# Side-chain swaps in a minibinder for the phosphomevalonate dehydratase small subunit

A tyrosine, with its broad ring and polar tip, marked the binding site on the target, the small subunit of phosphomevalonate dehydratase. Around it lay a second tyrosine, several threonines and a patch of aliphatic side chains. An 89-residue minibinder faced this surface with two helices and the loop between them. All structures and binding effects described here were computed, and none is an experimental measurement.

Target sequence: MKGRTISPGKAEGEAIVSPEPIGFYGGIDINTGIVIEKGHPLEGRCVTGKILVFPCGKGSTVGSYVIYGLKKNDVAPAGIINKETETIVATGVILAGIPCIDKIEIEKIKDGNKIFLDADKGIVEIK

Starting binder sequence: NLLNKDNEEVTEKELVKFMLDFVKEAVKYLIKNYKDEKKPEIREDIKEAILTSLKLYMQLLKAEEGKKKELIRVIAMFVQRKLRKLRKL

Co-folded model of the target and the binder:
Amino acid sequence: MKGRTISPGKAEGEAIVSPEPIGFYGGIDINTGIVIEKGHPLEGRCVTGKILVFPCGKGSTVGSYVIYGLKKNDVAPAGIINKETETIVATGVILAGIPCIDKIEIEKIKDGNKIFLDADKGIVEIK
Amino acid sequence: NLLNKDNEEVTEKELVKFMLDFVKEAVKYLIKNYKDEKKPEIREDIKEAILTSLKLYMQLLKAEEGKKKELIRVIAMFVQRKLRKLRKL
């Protein structure tokens, strides 16, 4: 799959897939990487070291800082794949150095797929 | 808008909008130019300006009410200067 590079780098890991938007501020515990938003499809799951796949973020300005903080606490995703990465998520992944690609048909990625992400080339491989 | 010389006081709501405008333009530049080998220091300066803006805003959220007005002004001036510099690129 080919997409747009949002934040360069390479990542490999198991896909953790949300069909719904993710709010980083208030939705993910910055200290644990666990999704804490009540009723969210991923509630209770840990994003640490995974390839996090979701359609878009929820647009809180401080959500960028939460993404950055996840990286500083060593609980961030290894990479991010979106249908469309909006400014807040883009800001966070760029600041954190988390590889990120968008313009991907995320419906083709299933929870638990093994993903190789080359965000230097905008390439997503399902292995 | 903090660039409006007829408005001497900036609300927190107005500051957030101005910060988002700066971050939006800065991120567009970084996405477009992530492979630009000519001026890598410019990309790092922009990242640092974004990070500094976010850190200052987090300080504002924690600040005592009596100190918020001065912090809003400081953040606004910082962001305005960085946005002007960005638009010259």

Each mutant was built on the best design so far, called the template, and compared with it. Residues belong to the binder unless identified as the target's.

## K55F

K55, on helix 2, rested against target Y65 in the starting design. The K55F substitution was predicted to enhance affinity greatly, and the mutant became the template.

F55 made no steady contact with the target, so direct packing did not explain the gain. Removing a charge beside the tyrosine ring may have lowered the cost of shedding water there.

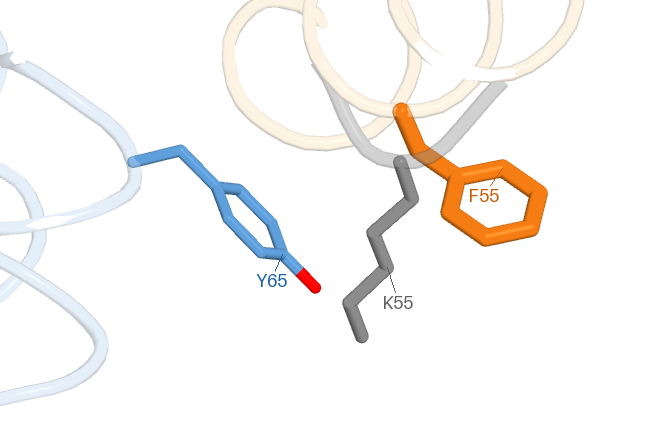
K55F beside target Y65, with the old side chain in gray, the new one in orange and the target residue in blue. In every panel, a dashed line is a polar contact in that particular model; the text follows the consensus of the predictions, so the two can differ.

## Y57W

Y57, on helix 2, only grazed target T61 and V62. Were the binder to take on Y57W, the prediction ran, the result would be weaker binding. The template kept its tyrosine.

W57 settled against target T61, but closer contact is not always better contact. The larger indole ring may have been awkward to accommodate.

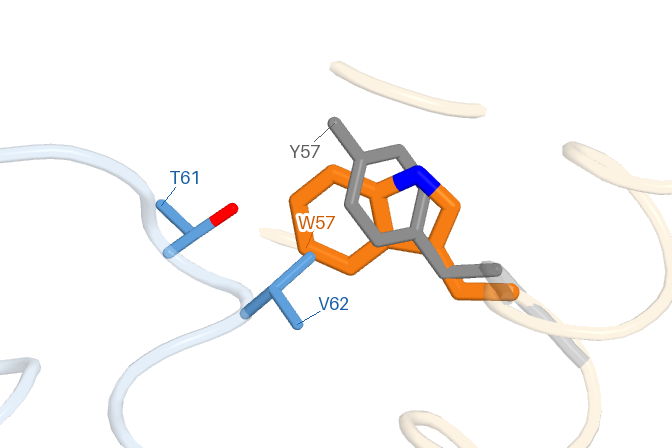
Y57W with target T61 and V62.

## Y34P

In the loop, Y34 lay against target T5 and P8, and formed hydrogen bonds to target T5 and the backbone of target D120. Carrying Y34P, the binder was expected to attach less firmly, and the swap was dropped.

P34 merely brushed target P8, while neighboring K35 gained a salt bridge to target D120. That ion pair apparently did not offset the lost tyrosine contacts or the restriction proline places on a backbone.

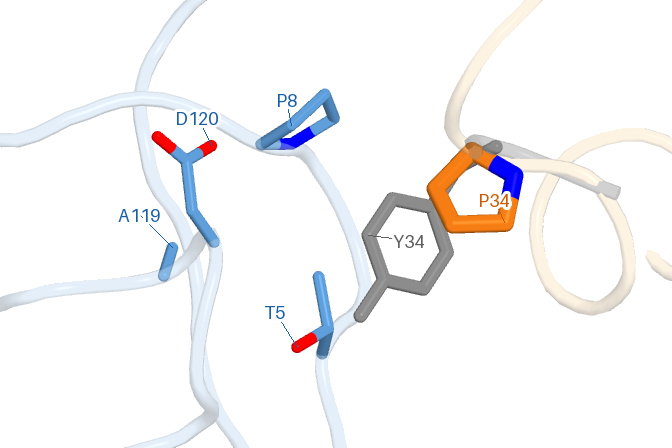
Y34P with target T5, P8, A119 and D120.

## F18M and Y34H

This mutant combined F18M, at a helix 1 position with no lasting target contact, and Y34H, at the tyrosine that reached target T5, P8 and D120. Against the template, the pair lost on predicted binding, and neither swap was kept.

M18 also stayed clear of the target. H34 still leaned on target T5 but lacked the hydrogen bonds and the contact with target P8. The shorter ring was a plausible cause, although an effect of F18M could not be excluded.

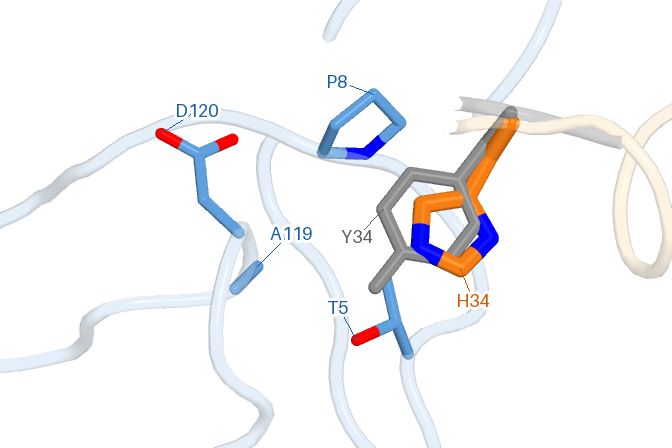
Y34H with target T5, P8, A119 and D120.

## R43M and L51I

Both swaps fell on helix 2, where R43 skimmed target P8 and I94, and L51 nestled against target Y68 and L95. With R43M and L51I together, computed binding went down sharply, and the template stood.

The mutant could not be placed reliably on the target, so there were no new contacts to interpret. This result alone could not apportion the loss between the swaps.

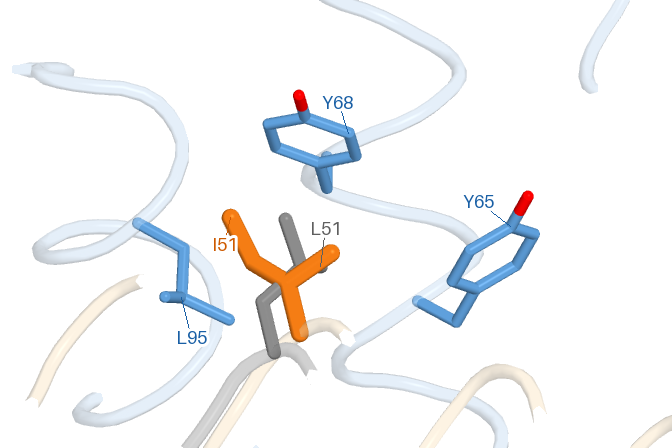
L51I, from the double mutant, with target Y65, Y68 and L95.

## K24D

K24, on helix 1, made glancing contact with target T87. The K24D substitution reduced predicted affinity and was set aside.

D24 formed a hydrogen bond to target T87, so the contacts did not account for the loss. Aspartate is a poor helix former and reverses the charge, and either cost might have outweighed the new bond.

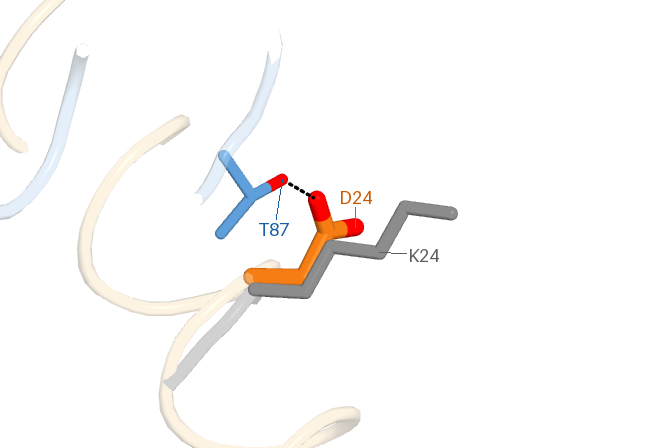
K24D with target T87.

## K35G

Loop residue K35 lightly touched target D120. Were the binder to take on K35G, the modelled result would be a large loss of binding. Lysine therefore stayed.

G35 had no steady partner, Y34 lost its hydrogen bonds to target T5 and D120, and L30 came away from target I94. Glycine probably loosened the loop, showing how a residue with little contact of its own can position its neighbors.

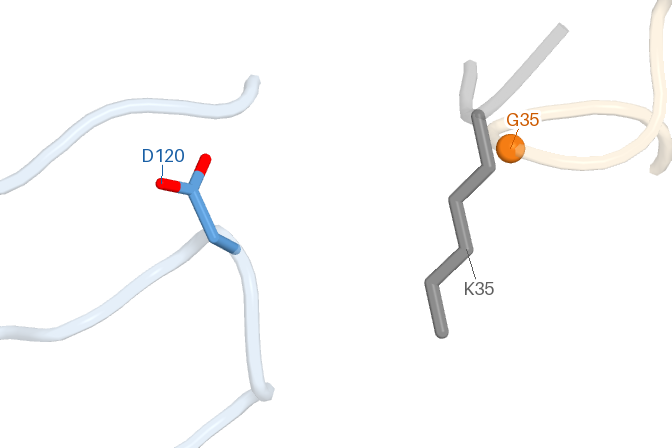
K35G with target D120.

## V27L and R43M

V27, on helix 1, sat against target T91, while R43 just reached target P8 and I94. Carrying V27L and R43M, the binder was predicted to attach far less firmly, and both swaps were discarded.

No trustworthy arrangement of the complex emerged. R43M had now appeared in two poor mutants, but always with a companion, so its own effect remained unknown.

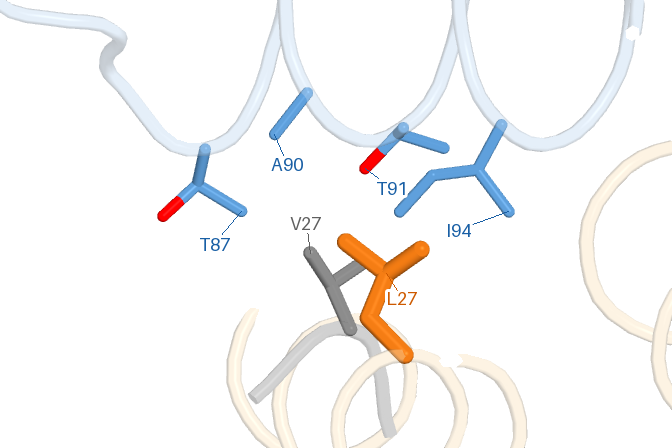
V27L, from the double mutant, with target T87, A90, T91 and I94.

## L51I

Here the leucine lying against target Y68 and L95 was swapped on its own. Against the template, L51I lost heavily on predicted binding and was not retained.

I51 touched the same target residues, so the loss was not a matter of missing partners. Isoleucine branches closer to the backbone than leucine and may have fitted the helix or the surface less well. This swap could by itself have accounted for the earlier loss alongside R43M.

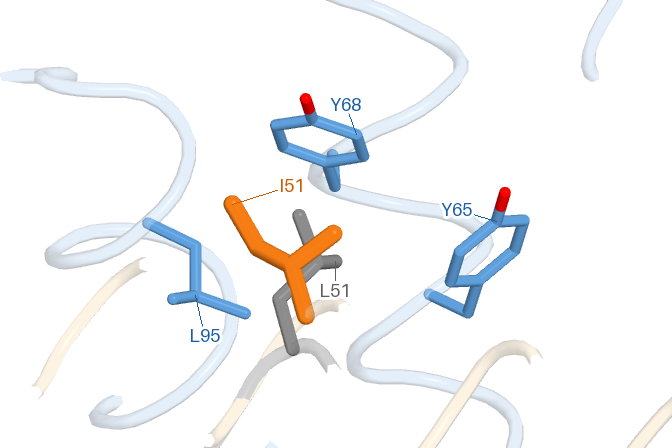
L51I with target Y65, Y68 and L95.

## Y57N

Y57N put a small amide in place of the ring that grazed target T61 and V62. Predicted binding stayed about where it was, and the template was unchanged.

N57 had no persistent contact, and M58 no longer pressed on target V62. Taken with Y57W, this suggested that the ring contributed little and that the position tolerated shrinking better than enlargement.

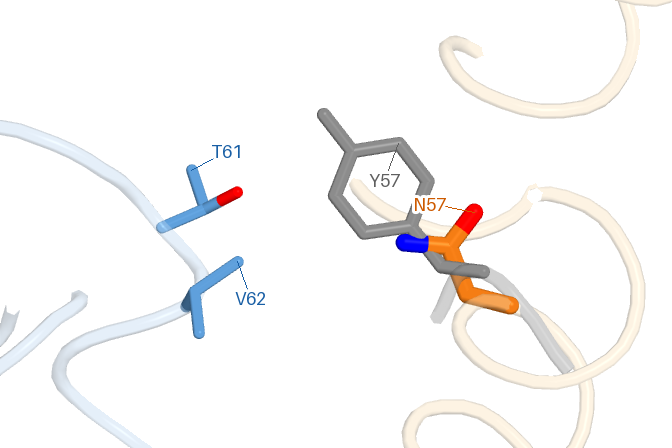
Y57N with target T61 and V62.

## P40R

P40, early in helix 2, had no regular contact with the target. The P40R substitution enhanced predicted affinity and joined K55F in the template.

R40 did not engage the target either, leaving the gain unexplained by contacts. Relief of proline's backbone constraint or a longer-range electrostatic effect might have contributed.

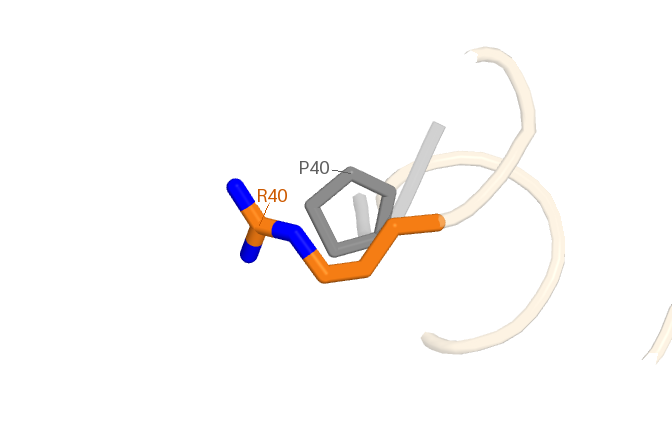
P40R, with no target residue near enough to be drawn.

## V23M and Y34A

V23, on helix 1, lay against target T91, and Y34 still held target T5, P8 and D120. Were the binder to take on V23M and Y34A, the computed result would be improved binding. Both entered the template.

M23 remained on target T91, whereas A34 gave up the hydrogen bonds and scarcely reached target P8. V27 gained packing against target A90 and I94, K35 gained a hydrogen bond to the backbone of target D120, and K47 left target I94. The binder seemed to have resettled, trading the tyrosine's contacts for closer packing along helix 1. Neither swap was tested alone, so the credit belonged to the pair.

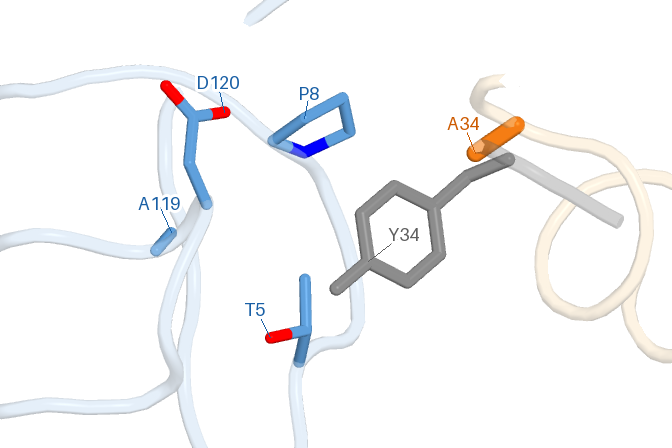
Y34A with target T5, P8, A119 and D120.

## V27L

In the new template, V27 fitted against target A90, T91 and I94. Carrying V27L, the binder was expected to hold on much less firmly, so valine remained.

L27 touched target T87, A90 and T91 but no longer target I94, and I31 lost its packing on target I6. The longer side chain probably nudged helix 1 out of position.

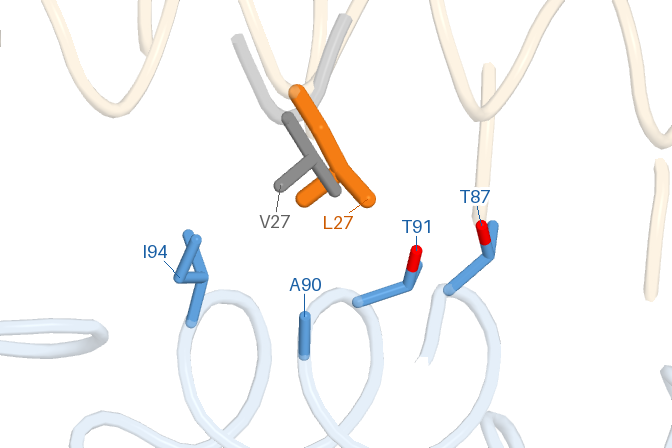
V27L with target T87, A90, T91 and I94.

## I31F

I31, a turn farther along helix 1, bridged target I6 and I94. Against the template, I31F lost on modelled binding by a wide margin and was dropped.

The mutant had no dependable bound structure. A rigid phenyl ring may have been too large for the space that isoleucine filled.

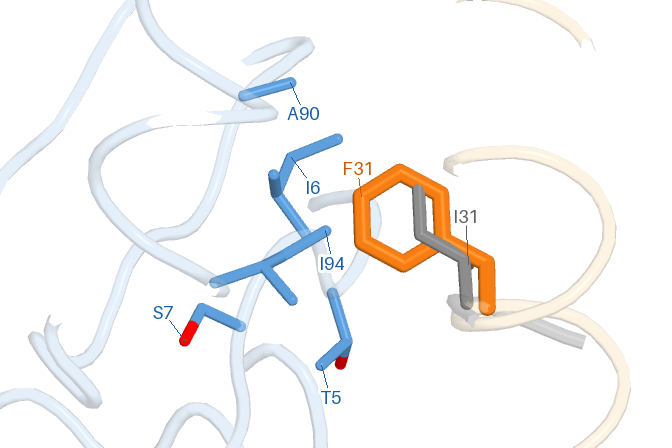
I31F laid onto the template's pose, with target T5, I6, S7, A90 and I94.

## K47Y

K47, on helix 2, now lay along target L95. With K47Y, predicted binding fell steeply, and the template kept its lysine.

The binder's placement was too uncertain for contacts to be assigned. Lysine's flexible hydrocarbon stem can mold itself to a leucine, and a stiff aromatic ring perhaps could not do so here.

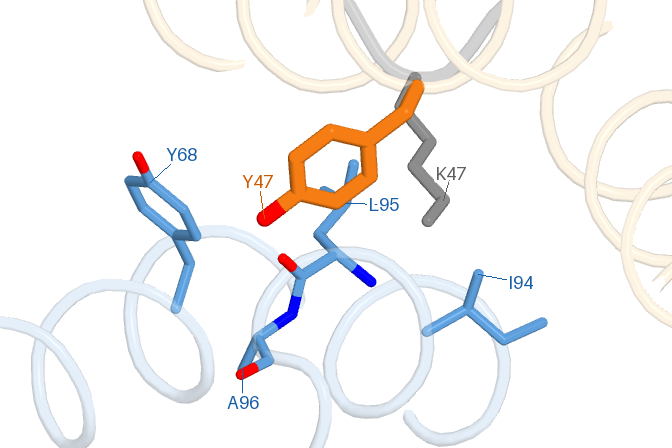
K47Y laid onto the template's pose, with target Y68, I94, L95 and A96.

## L54Y

L54, on helix 2, was seated against target S64 and Y65. The L54Y substitution reduced computed affinity and was not carried forward.

Y54 kept those partners, added target T61, and formed hydrogen bonds to target S64 and the backbone of target T61. K24 also came to rest on target T87. Since the added contacts did not explain a loss, crowding or the cost of burying a hydroxyl group may have been responsible.

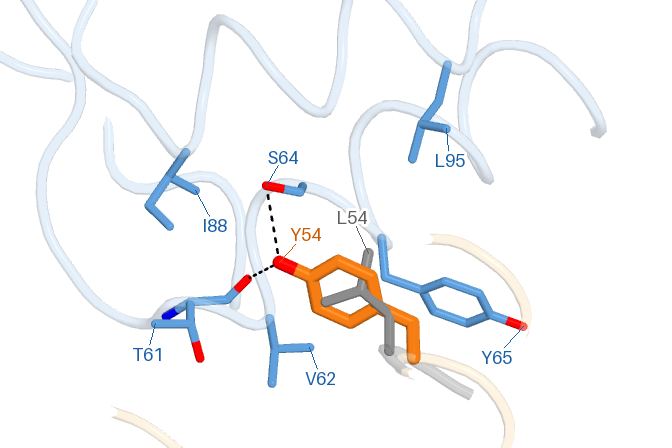
L54Y with target T61, V62, S64, Y65, I88 and L95.

## F55D

In this template, F55 made only faint contact with target Y65. Were the binder to take on F55D, the expected result would be a severe loss of binding. Phenylalanine stayed.

D55 touched target Y65 just as faintly, while L20 on helix 1 lost its packing against target T61. Both lysine and aspartate had fared far worse than phenylalanine, suggesting that a charge of either sign was unwelcome here.

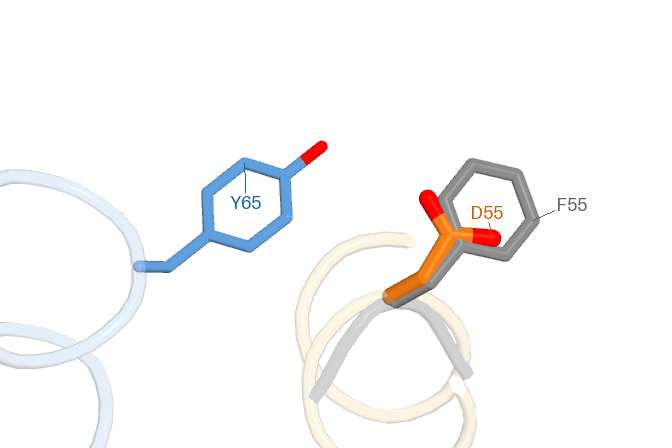
F55D with target Y65.

## V23M, Y34A, P40R and K55F together

The best design carried these four swaps. Its predicted binding was far better than that of the starting design, and its interface was modelled with confidence.

Final binder sequence: NLLNKDNEEVTEKELVKFMLDFMKEAVKYLIKNAKDEKKREIREDIKEAILTSLFLYMQLLKAEEGKKKELIRVIAMFVQRKLRKLRKL

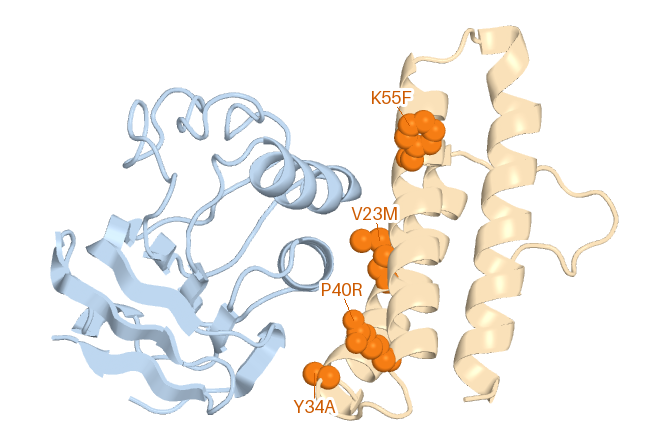
The whole final complex, with the target in pale blue, the binder in pale orange and the side chains that differ from the start as orange spheres.

The predictions favored a closely fitted, mostly aliphatic face. On helix 1, this meant L20 on target T61, M23 on target T91, L30 on target I94, a compact valine at 27 against target A90, T91 and I94, and isoleucine at 31 against target I6 and I94. On helix 2, K47, I50 and L51 gathered around target L95, with leucine strongly preferred to isoleucine at 51, while L54 and M58 covered target Y65.

Around that core, the predictions favored lysine at 35 beside target D120, an uncharged phenylalanine at 55 and arginine over proline at 40. Giving up the tyrosine at 34 paid off only when Y34A accompanied V23M. They disfavored added bulk at 27, 31, 47, 54 and 57, aspartate at 24 or 55, proline at 34 and glycine at 35. On this surface, shape generally appeared to matter more than additional hydrogen bonds.